An arginine stands out from a helix of the target, a DUF4248 domain-containing protein from Bacteroidaceae, just ahead of a largely nonpolar stretch. A nanobody was modeled against this helix and the surface around it.

Target sequence: MKEEMEKDERFIIRTYEKAELAHLYNPNMPLVSAMRKLRAWIRRNRQLTDALTATGENKRDHSYTPRQVSLIVAVLGEP

Starting nanobody: QVQLQESGGGLVQPGGSLRLSCAASGRTDGTDYASWFRQAPGKEREFVAVAFFSIDLTFYADSVQGRFTVSRDDAKNTVYLQMNSLKPEDTAVYYCAIAVLDYDGRLTQYWGQGTQVTVSS

Here is the predicted structure of the unmutated complex.
């Protein structure tokens, strides 16, 4: 029997690999699809996209900084 | 550890204004951002606005841009949502949330109980 109850699950602001964060938001799809969906959700909000750019986000970076993560989750909600 | 008390909701005519208040008590040092969400009956909760305090940055949903303004009174530990030019589609329960970043880097969101805003003739 598998127990899936997590009564004290809190989202932690830290550095996340982009794939890691995408997986948290969409754990039941292939990683490429989860990455594409996360990017699409971010692009829907122009102010979020502009804020991420202002923090120096580079599309080639593999991770989000803690500030970038907080911006994302403040708009999308926690995964 | 943090408690939020929302107020300012009510019935207002289209084109009217309301100011929602979200008074915080408890341990609010380390507050990273305050946000407003809303939920209409039968719909998913949607983002309305957020203010990041340390970087002086505020976002709004497209549907409220130019009509709503977030502000804060630090002396009172209170966040406000000024809502102008209200429309029937703004009818919802409005929720305030504060995110507090603790010493371990853990983000914890605290939520108010919600305040009803009804825009109707």
């Amino acid at each position: 029997m598998k127990e899936e109850m997590e009564k004290d699950e809190r989202f932690i602001i830290r550095t996340y690999e982009k794939a890691e964060l995408a997986h948290l938001y969409n754990p039941n799809m292939p990683l490429v699809s989860a990455m594409r969906k996360l990017r699409a959700w971010i692009r829907r909000n122009r102010q979020l996209t502009d804020a991420l750019t202002a923090t120096g986000e580079n599309k080639r970076d593999h991770s989000y900084t803690p500030r970038q993560v907080s911006l994302i989750v403040a708009v999308l909600g926690e995964p | 550890q943090v408690q939020l008390q929302e107020s300012g909701g009510g019935l207002v005519q289209p084109g009217g204004s309301l100011r929602l208040s979200c008074a915080a008590s408890g341990r609010t040092d380390g507050t990273d951002y305050a946000s407003w969400f809303r939920q209409a009956p039968g719909k998913e909760r949607e983002f309305v606005a957020v203010a990041f305090f340390s970087i002086d940055l505020t976002f709004y949903a497209d549907s409220v841009q130019g009509r709503f303004t977030v502000s804060r009174d630090d002396a009172k530990n209170t966040v406000y949502l000024q809502m102008n030019s209200l429309k029937p589609e703004d009818t919802a329960v409005y929720y305030c949330a504060i995110a507090v970043l603790d010493y371990d880097g853990r983000l914890t969101q605290y939520w108010g109980q919600g305040t009803q805003v009804t825009v109707s003739s």

The structures and binding effects described here, however plausible, were computed and not measured. Numbering runs sequentially along each chain and follows no antibody scheme.

The arginine, target Arg67, began in a salt bridge with binder Asp32. CDR1 and CDR2 covered the helix through target Val75, while CDR3 reached the target loop from Arg10 to Ile13. Each mutant was made from and compared with the template, meaning the best nanobody so far.

The first mutant combined F52V in CDR2 with G105V in CDR3. Phe52 had rested on target Ser70, Leu71 and Ala74, while Gly105 grazed target Ile12 and Ile13. Per the model, the pair probably impaired recognition of the target severely. No reliable pose emerged. Valine may have been too short to stand in for the ring, or too bulky for the glycine's place.

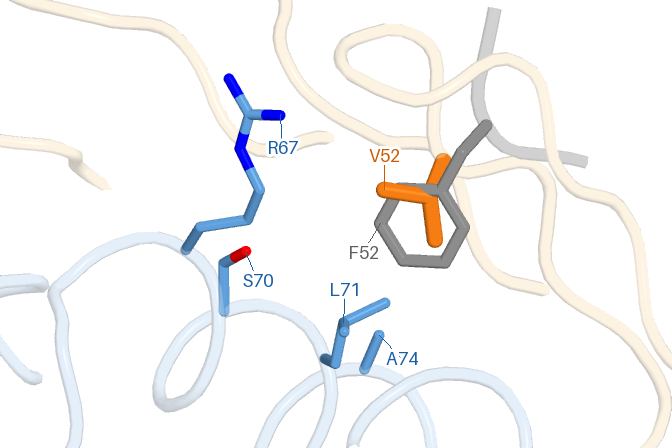
F52V is shown near target Arg67, Ser70, Leu71 and Ala74, with the old side chain gray, the new one orange and target residues blue. The close-ups each come from a single predicted structure, whose polar contacts are dashed; a bond that most other predictions lack is treated as absent in the text.

F59I came with Q109M. In CDR2, Phe59 had spread across target Gln47, Leu48, Ala51, Leu71 and Val75, and in CDR3, Gln109 just reached target Glu78. These replacements probably improved binding, as predicted, and the mutant became the template. Ile59 kept Gln47 and Val75, and Met109 stayed marginal. Binder Val50 now met target Ala74, and binder Leu107 formed a backbone hydrogen bond with target Phe11. A more compact residue at 59 may have let its neighbors settle closer, though neither replacement was tested alone.

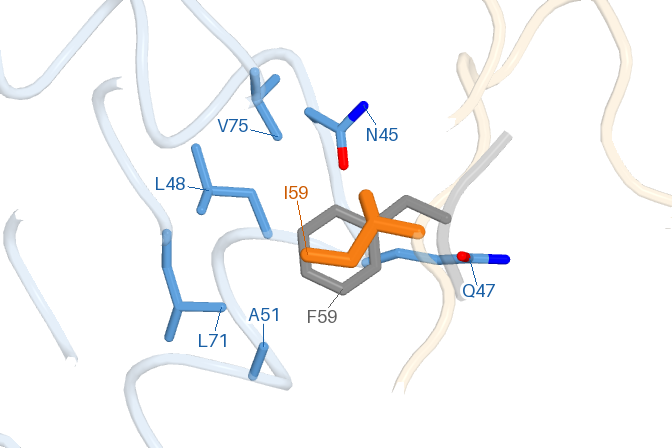
F59I is shown with target Asn45, Gln47, Leu48, Ala51, Leu71 and Val75.

I59D and D102E altered the isoleucine lying against target Gln47 and Val75 and a CDR3 aspartate salt-bridged to target Arg10. Modeling suggested that, upon these replacements, the binder lost much of its affinity. It adopted a different pose, with Asp59 hydrogen-bonded to target His23 and Glu102 brushing target His62. The cost of burying a charge against Val75 plausibly disfavored the earlier arrangement.

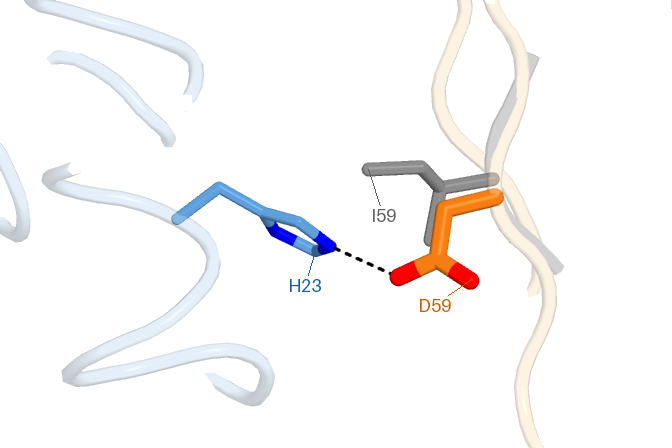
I59D is shown with target His23, the old binder laid onto the new pose.

Y33F in CDR1 was paired with L107F in CDR3. Tyr33 had touched target Ala74, and Leu107 had lain against target Phe11 and Ile13. Per the model, the pair probably enhanced recognition, and both were carried forward. Phe33 contacted target Ile13, Ser70, Val73 and Ala74, and the backbone bond from position 107 moved from Phe11 to Ile13. Binder Ser35 gained a hydrogen bond to the Ala74 backbone and binder Phe37 met target Val75 and Leu76, although binder Leu101, Gly105 and Arg106 gave up loop contacts. Shedding the hydroxyl perhaps let ring 33 sit deeper in nonpolar surroundings, but the credit could not be divided.

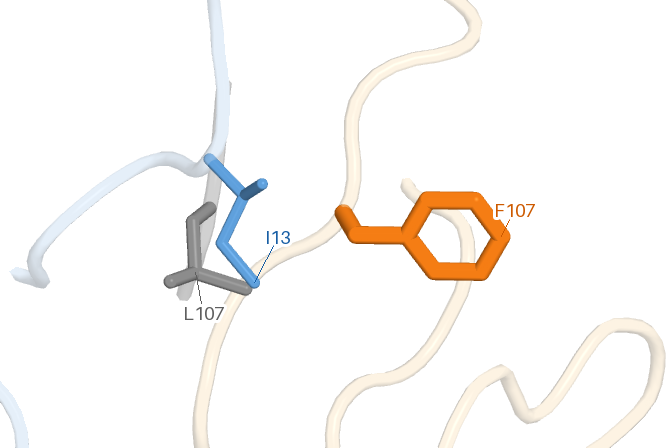
L107F is shown with target Ile13, the old binder laid onto the new pose.

T108F enlarged a CDR3 threonine that leaned on target Arg10. It probably made no difference to predicted binding, and the template kept threonine. Phe108 reached target Ile12 as well as Arg10, so extra contact here apparently brought no net benefit.

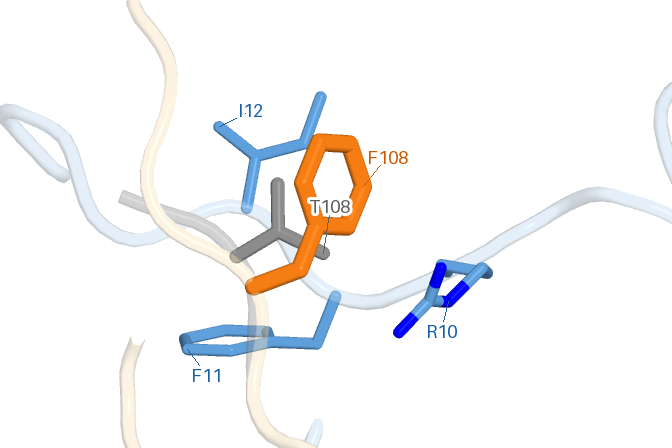
T108F is shown with target Arg10, Phe11 and Ile12.

The next mutant carried I59A and R106I. Ile59 had contacted target Gln47 and Val75, while Arg106 in CDR3 lay on target Ile12, near the like charge of target Arg14. Modeling suggested that the binder lost a great deal of affinity. Ile106 kept Ile12, but Ala59 no longer reached Val75. Binder Val50 also left target Ala74, and binder Trp111 lost its hydrogen bond to target Glu78. Any relief of charge repulsion seemed outweighed by these losses.

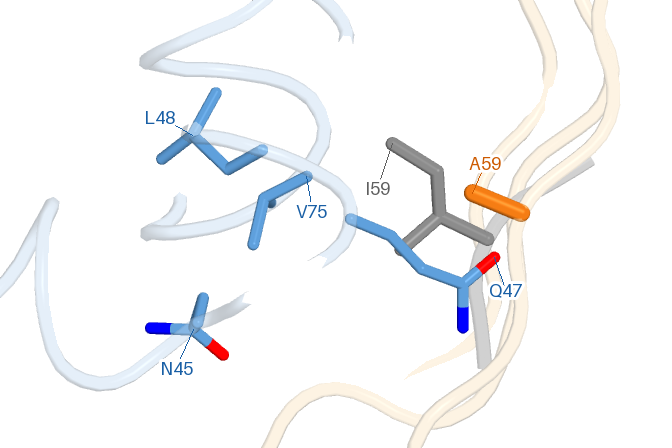
I59A is shown with target Asn45, Gln47, Leu48 and Val75.

F33Q and I59T put polar groups where Phe33 had met target Ile13, Ser70, Val73 and Ala74, and where Ile59 had met target Gln47 and Val75. Per the model, they probably impaired recognition greatly. The binder could not be placed with confidence, perhaps because this mostly nonpolar surface offered polar side chains little in exchange for their water.

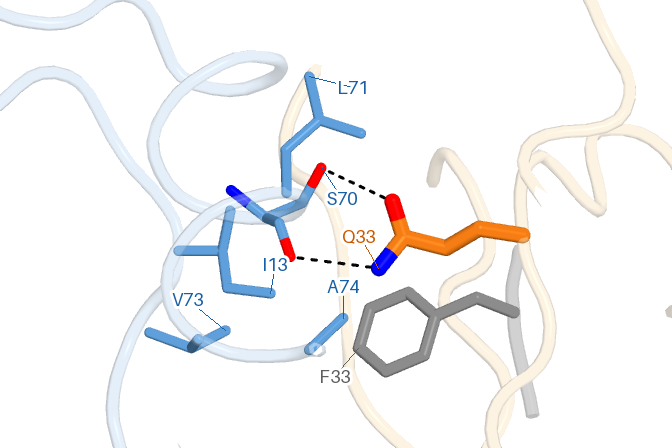
F33Q is shown with target Ile13, Ser70, Leu71, Val73 and Ala74.

M109R replaced a methionine that by now rested against target Val73 and Glu78. In the prediction, it probably impaired binding. Arg109 formed a salt bridge with Glu78 and a hydrogen bond to the Val73 backbone, and CDR3 regained some loop contacts. However, binder Asp32 lost its bridge to target Arg67, and binder Phe33 left target Ile13 and Ser70. The new polar interactions appeared to come at CDR1's expense.

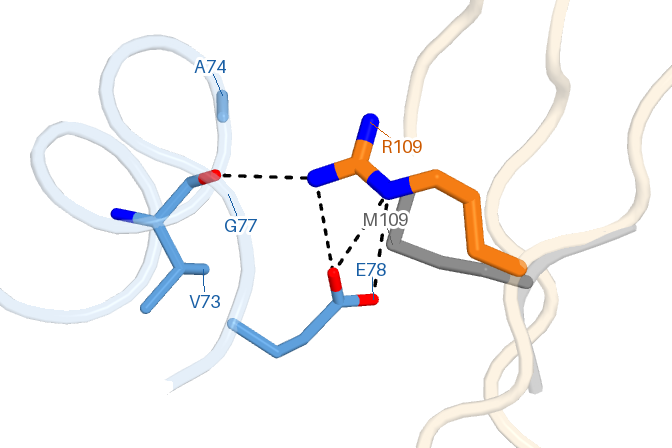
M109R is shown with target Val73, Ala74, Gly77 and Glu78, the old binder laid onto the new pose.

F52K was combined with Y110L. Phe52 had covered target Ser70, Leu71 and Ala74, whereas Tyr110 in CDR3 had no lasting partner on the target. Modeling suggested a large loss of affinity, and no dependable pose was found. Lysine was the likelier cause, since it would exchange an interface ring for a positive charge near target Arg67.

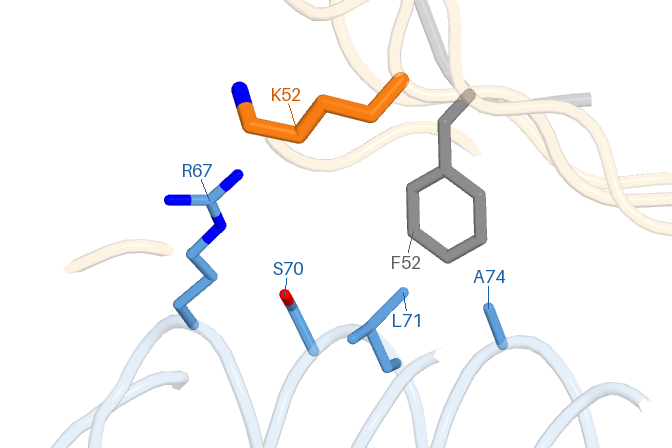
F52K is shown with target Arg67, Ser70, Leu71 and Ala74.

S35G and Y110W changed the CDR1 serine bonded to the backbone of target Ala74, along with the unengaged Tyr110. Per the model, this probably weakened recognition sharply. Trp110 found target Arg10, but Gly35 made no persistent contact. The missing hydrogen bond may have mattered, as may glycine's flexibility or tryptophan's bulk.

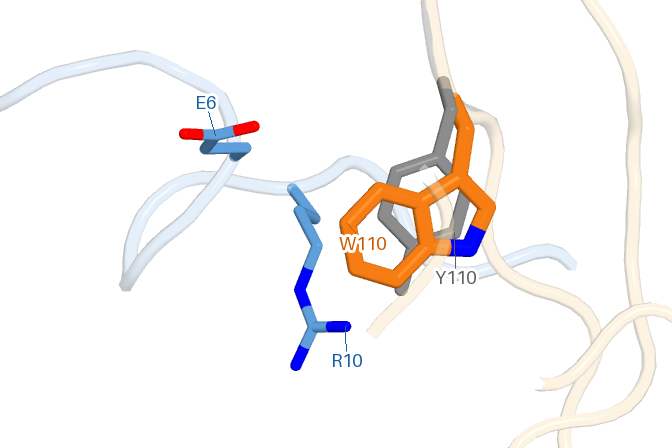
Y110W is shown with target Glu6 and Arg10.

F52Y and L57G both fell in CDR2, where Phe52 sat on target Ser70, Leu71 and Ala74 and Leu57 skimmed target Ala51 and Leu71. Together they probably impaired modeled binding by a wide margin. Tyr52 kept Leu71 and Ala74 and hydrogen-bonded to the Leu71 backbone, but the links from binder Asp32 to target Arg67 and binder Trp111 to target Glu78 disappeared. Accommodating the hydroxyl may have shifted the binder, or glycine may have loosened the loop.

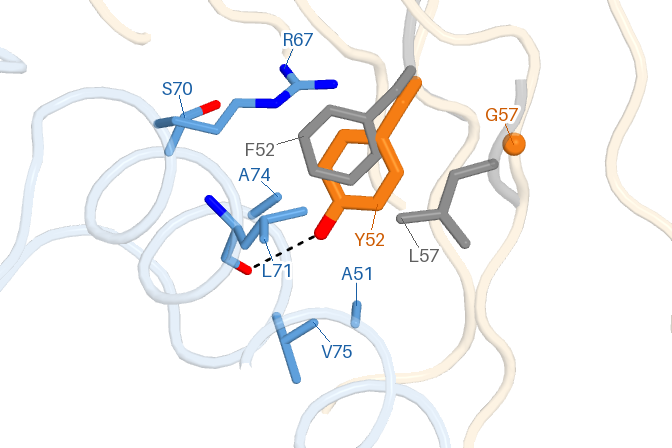
F52Y and L57G are shown with target Ala51, Arg67, Ser70, Leu71, Ala74 and Val75.

L57D and Y110G replaced the leucine lightly touching target Ala51 and Leu71 and the tyrosine that lacked a steady contact. Modeling suggested that affinity fell steeply. The binder took another pose, in which Asp57 paired with target Arg67. These peripheral residues may have been supporting the shapes of their loops, a role that contacts with the target would not reveal.

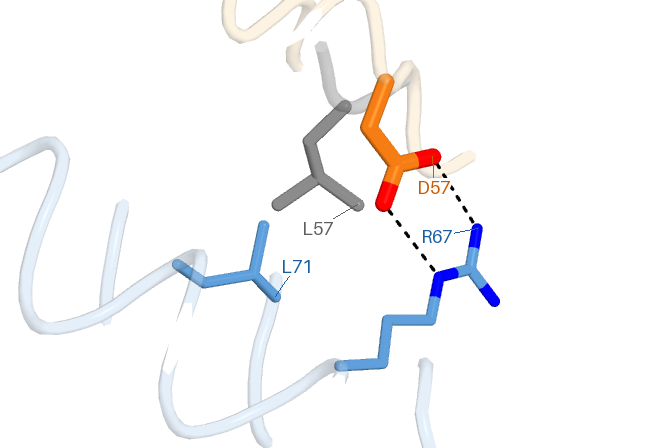
L57D is shown with target Arg67 and Leu71, the old binder laid onto the new pose.

I59A was then made alone, shortening the side chain that met target Gln47 and Val75. Per the model, it probably impaired recognition severely. Ala59 retained only Gln47, and binder Val50 again parted from target Ala74. This replacement was thus sufficient for a large predicted loss without R106I, suggesting that position 59 needed enough nonpolar bulk to reach Val75.

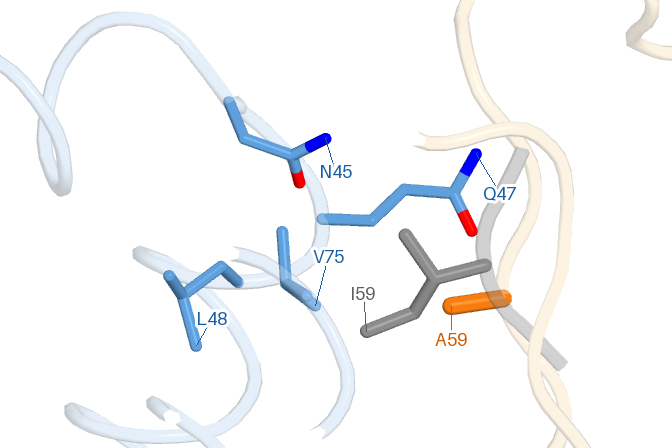
I59A is shown with target Asn45, Gln47, Leu48 and Val75.

S35Q lengthened the residue that hydrogen-bonded to the backbone of target Ala74. It probably did great harm to predicted binding, leaving no trustworthy pose. Glutamine can also donate a hydrogen bond, but it was presumably too long for the space serine occupied.

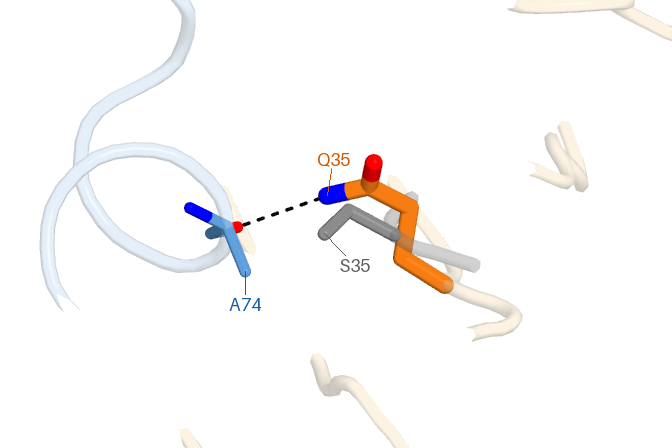
S35Q is shown with target Ala74.

V50I and T58S added a carbon to one CDR2 residue and removed one from another. Val50 had pressed on target Ala74, and Thr58 had only brushed target Gln47. Modeling suggested that the binder lost much of its affinity, and its placement became uncertain. Crowding over Ala74 was a reasonable explanation, although serine might also have supported the binder's strand less well than threonine.

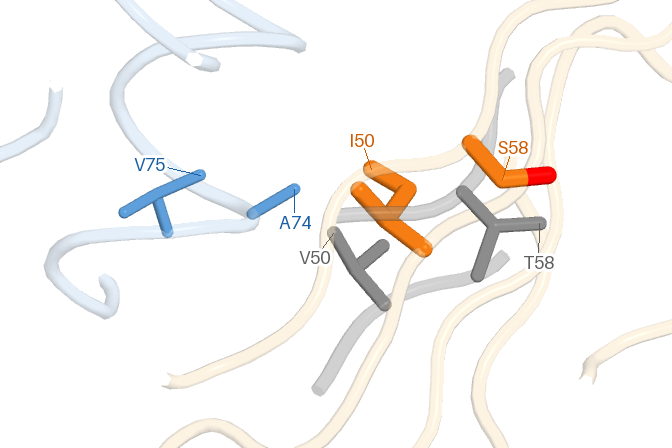
V50I and T58S are shown with target Ala74 and Val75.

R106Y exchanged the arginine that lay on target Ile12, close to target Arg14. Per the model, it probably enhanced recognition, and this mutant became the template. Tyr106 rested against both Ile12 and Arg14, and binder Thr108 gained a hydrogen bond to target Arg10. The neutral ring likely removed a repulsion while giving Arg14 a broad surface to lie against.

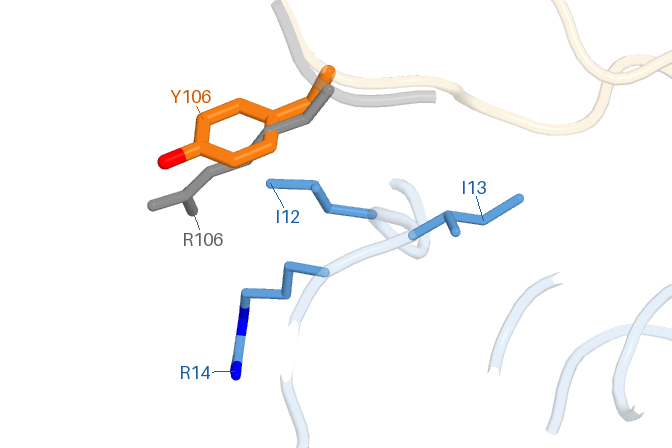
R106Y is shown with target Ile12, Ile13 and Arg14.

F33L put an aliphatic side chain in place of the ring among target Ile13, Ser70, Val73 and Ala74. By the computation, it probably impaired binding greatly, and no convincing pose resulted. Nonpolar character alone seemed insufficient, perhaps because spanning the target's loop and helix took a ring's reach and flatness.

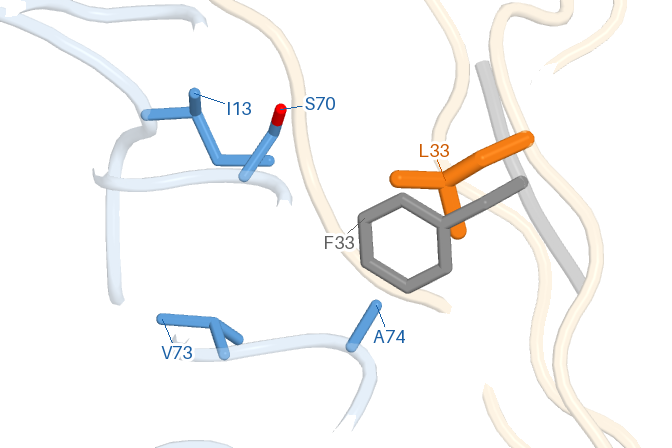
F33L is shown with target Ile13, Ser70, Val73 and Ala74.

F52S came with F107I. Phe52 had lain over target Ser70, Leu71 and Ala74, and Phe107 had held target Ile13 through both packing and a backbone hydrogen bond. Modeling suggested a large drop in affinity, with no well-defined pose. Removing either ring could have left too little surface against the target.

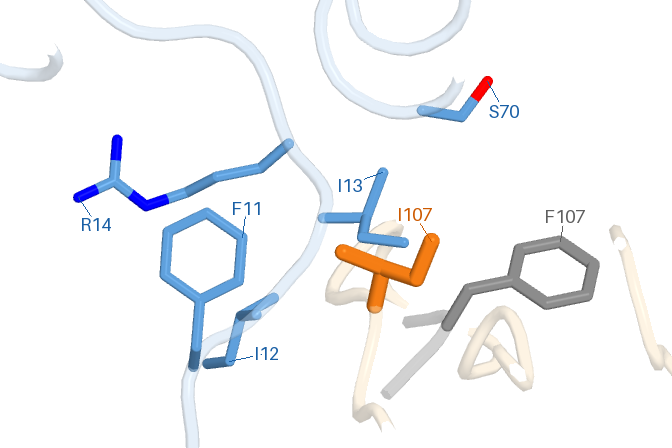
F107I is shown with target Phe11, Ile12, Ile13, Arg14 and Ser70, the mutant laid onto the earlier design's pose.

F52I and Y106L replaced the ring on target Ser70, Leu71 and Ala74 and the ring on target Ile12 and Arg14. Per the model, they probably impaired recognition severely. Ile52 only grazed target Arg67 and Leu71, and Leu106 kept Ile12 alone. Binder Ile55 also lost target Arg67, and binder Asp104 lost its salt bridge to target Arg10. Neither branched side chain seemed to cover what the ring had covered.

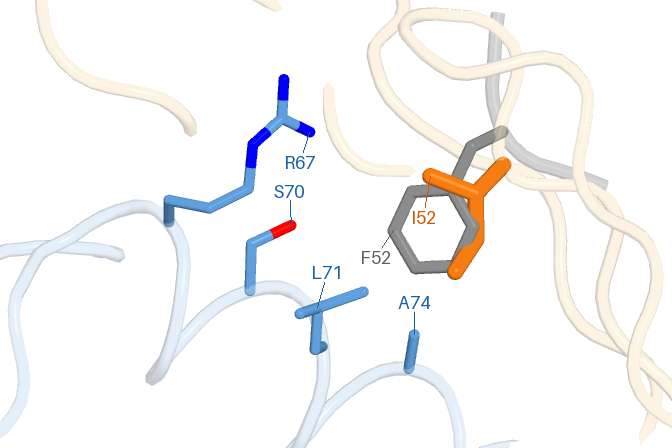
F52I is shown with target Arg67, Ser70, Leu71 and Ala74.

The best design overall carried Y33F, F59I, R106Y, L107F and Q109M, and was predicted to bind far better than the starting nanobody.

Final sequence: QVQLQESGGGLVQPGGSLRLSCAASGRTDGTDFASWFRQAPGKEREFVAVAFFSIDLTIYADSVQGRFTVSRDDAKNTVYLQMNSLKPEDTAVYYCAIAVLDYDGYFTMYWGQGTQVTVSS

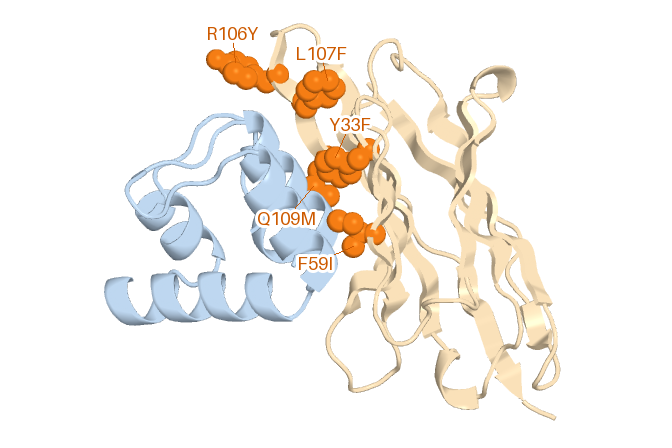
The whole final complex is shown with the target pale blue, the binder pale orange and side chains that differ from the start as orange spheres.

The predictions favored a closely fitted nonpolar cover for the target helix from Ser70 to Val75. On the binder, that meant phenylalanine at 33, a small hydrogen-bonding serine at 35, and a hydrophobic residue such as isoleucine at 59. Phe52 and Val50 also looked worth keeping, although they were only ever replaced alongside other residues. Along the target loop, the predictions favored a neutral aromatic at binder position 106, against Ile12 and Arg14. Binder Phe107, backbone-bonded to target Ile13, and binder Met109 each arrived in a favorable pair. Around this core lay salt bridges from binder Asp32 to target Arg67, and from binder Asp102 and Asp104 to target Arg10.

The predictions disfavored mutants that put polar or charged groups in place of the nonpolar core, removed its rings, shortened Ile59 or resized Ser35. A new salt bridge or hydrogen bond was no advantage when established contacts on the helix were lost with it.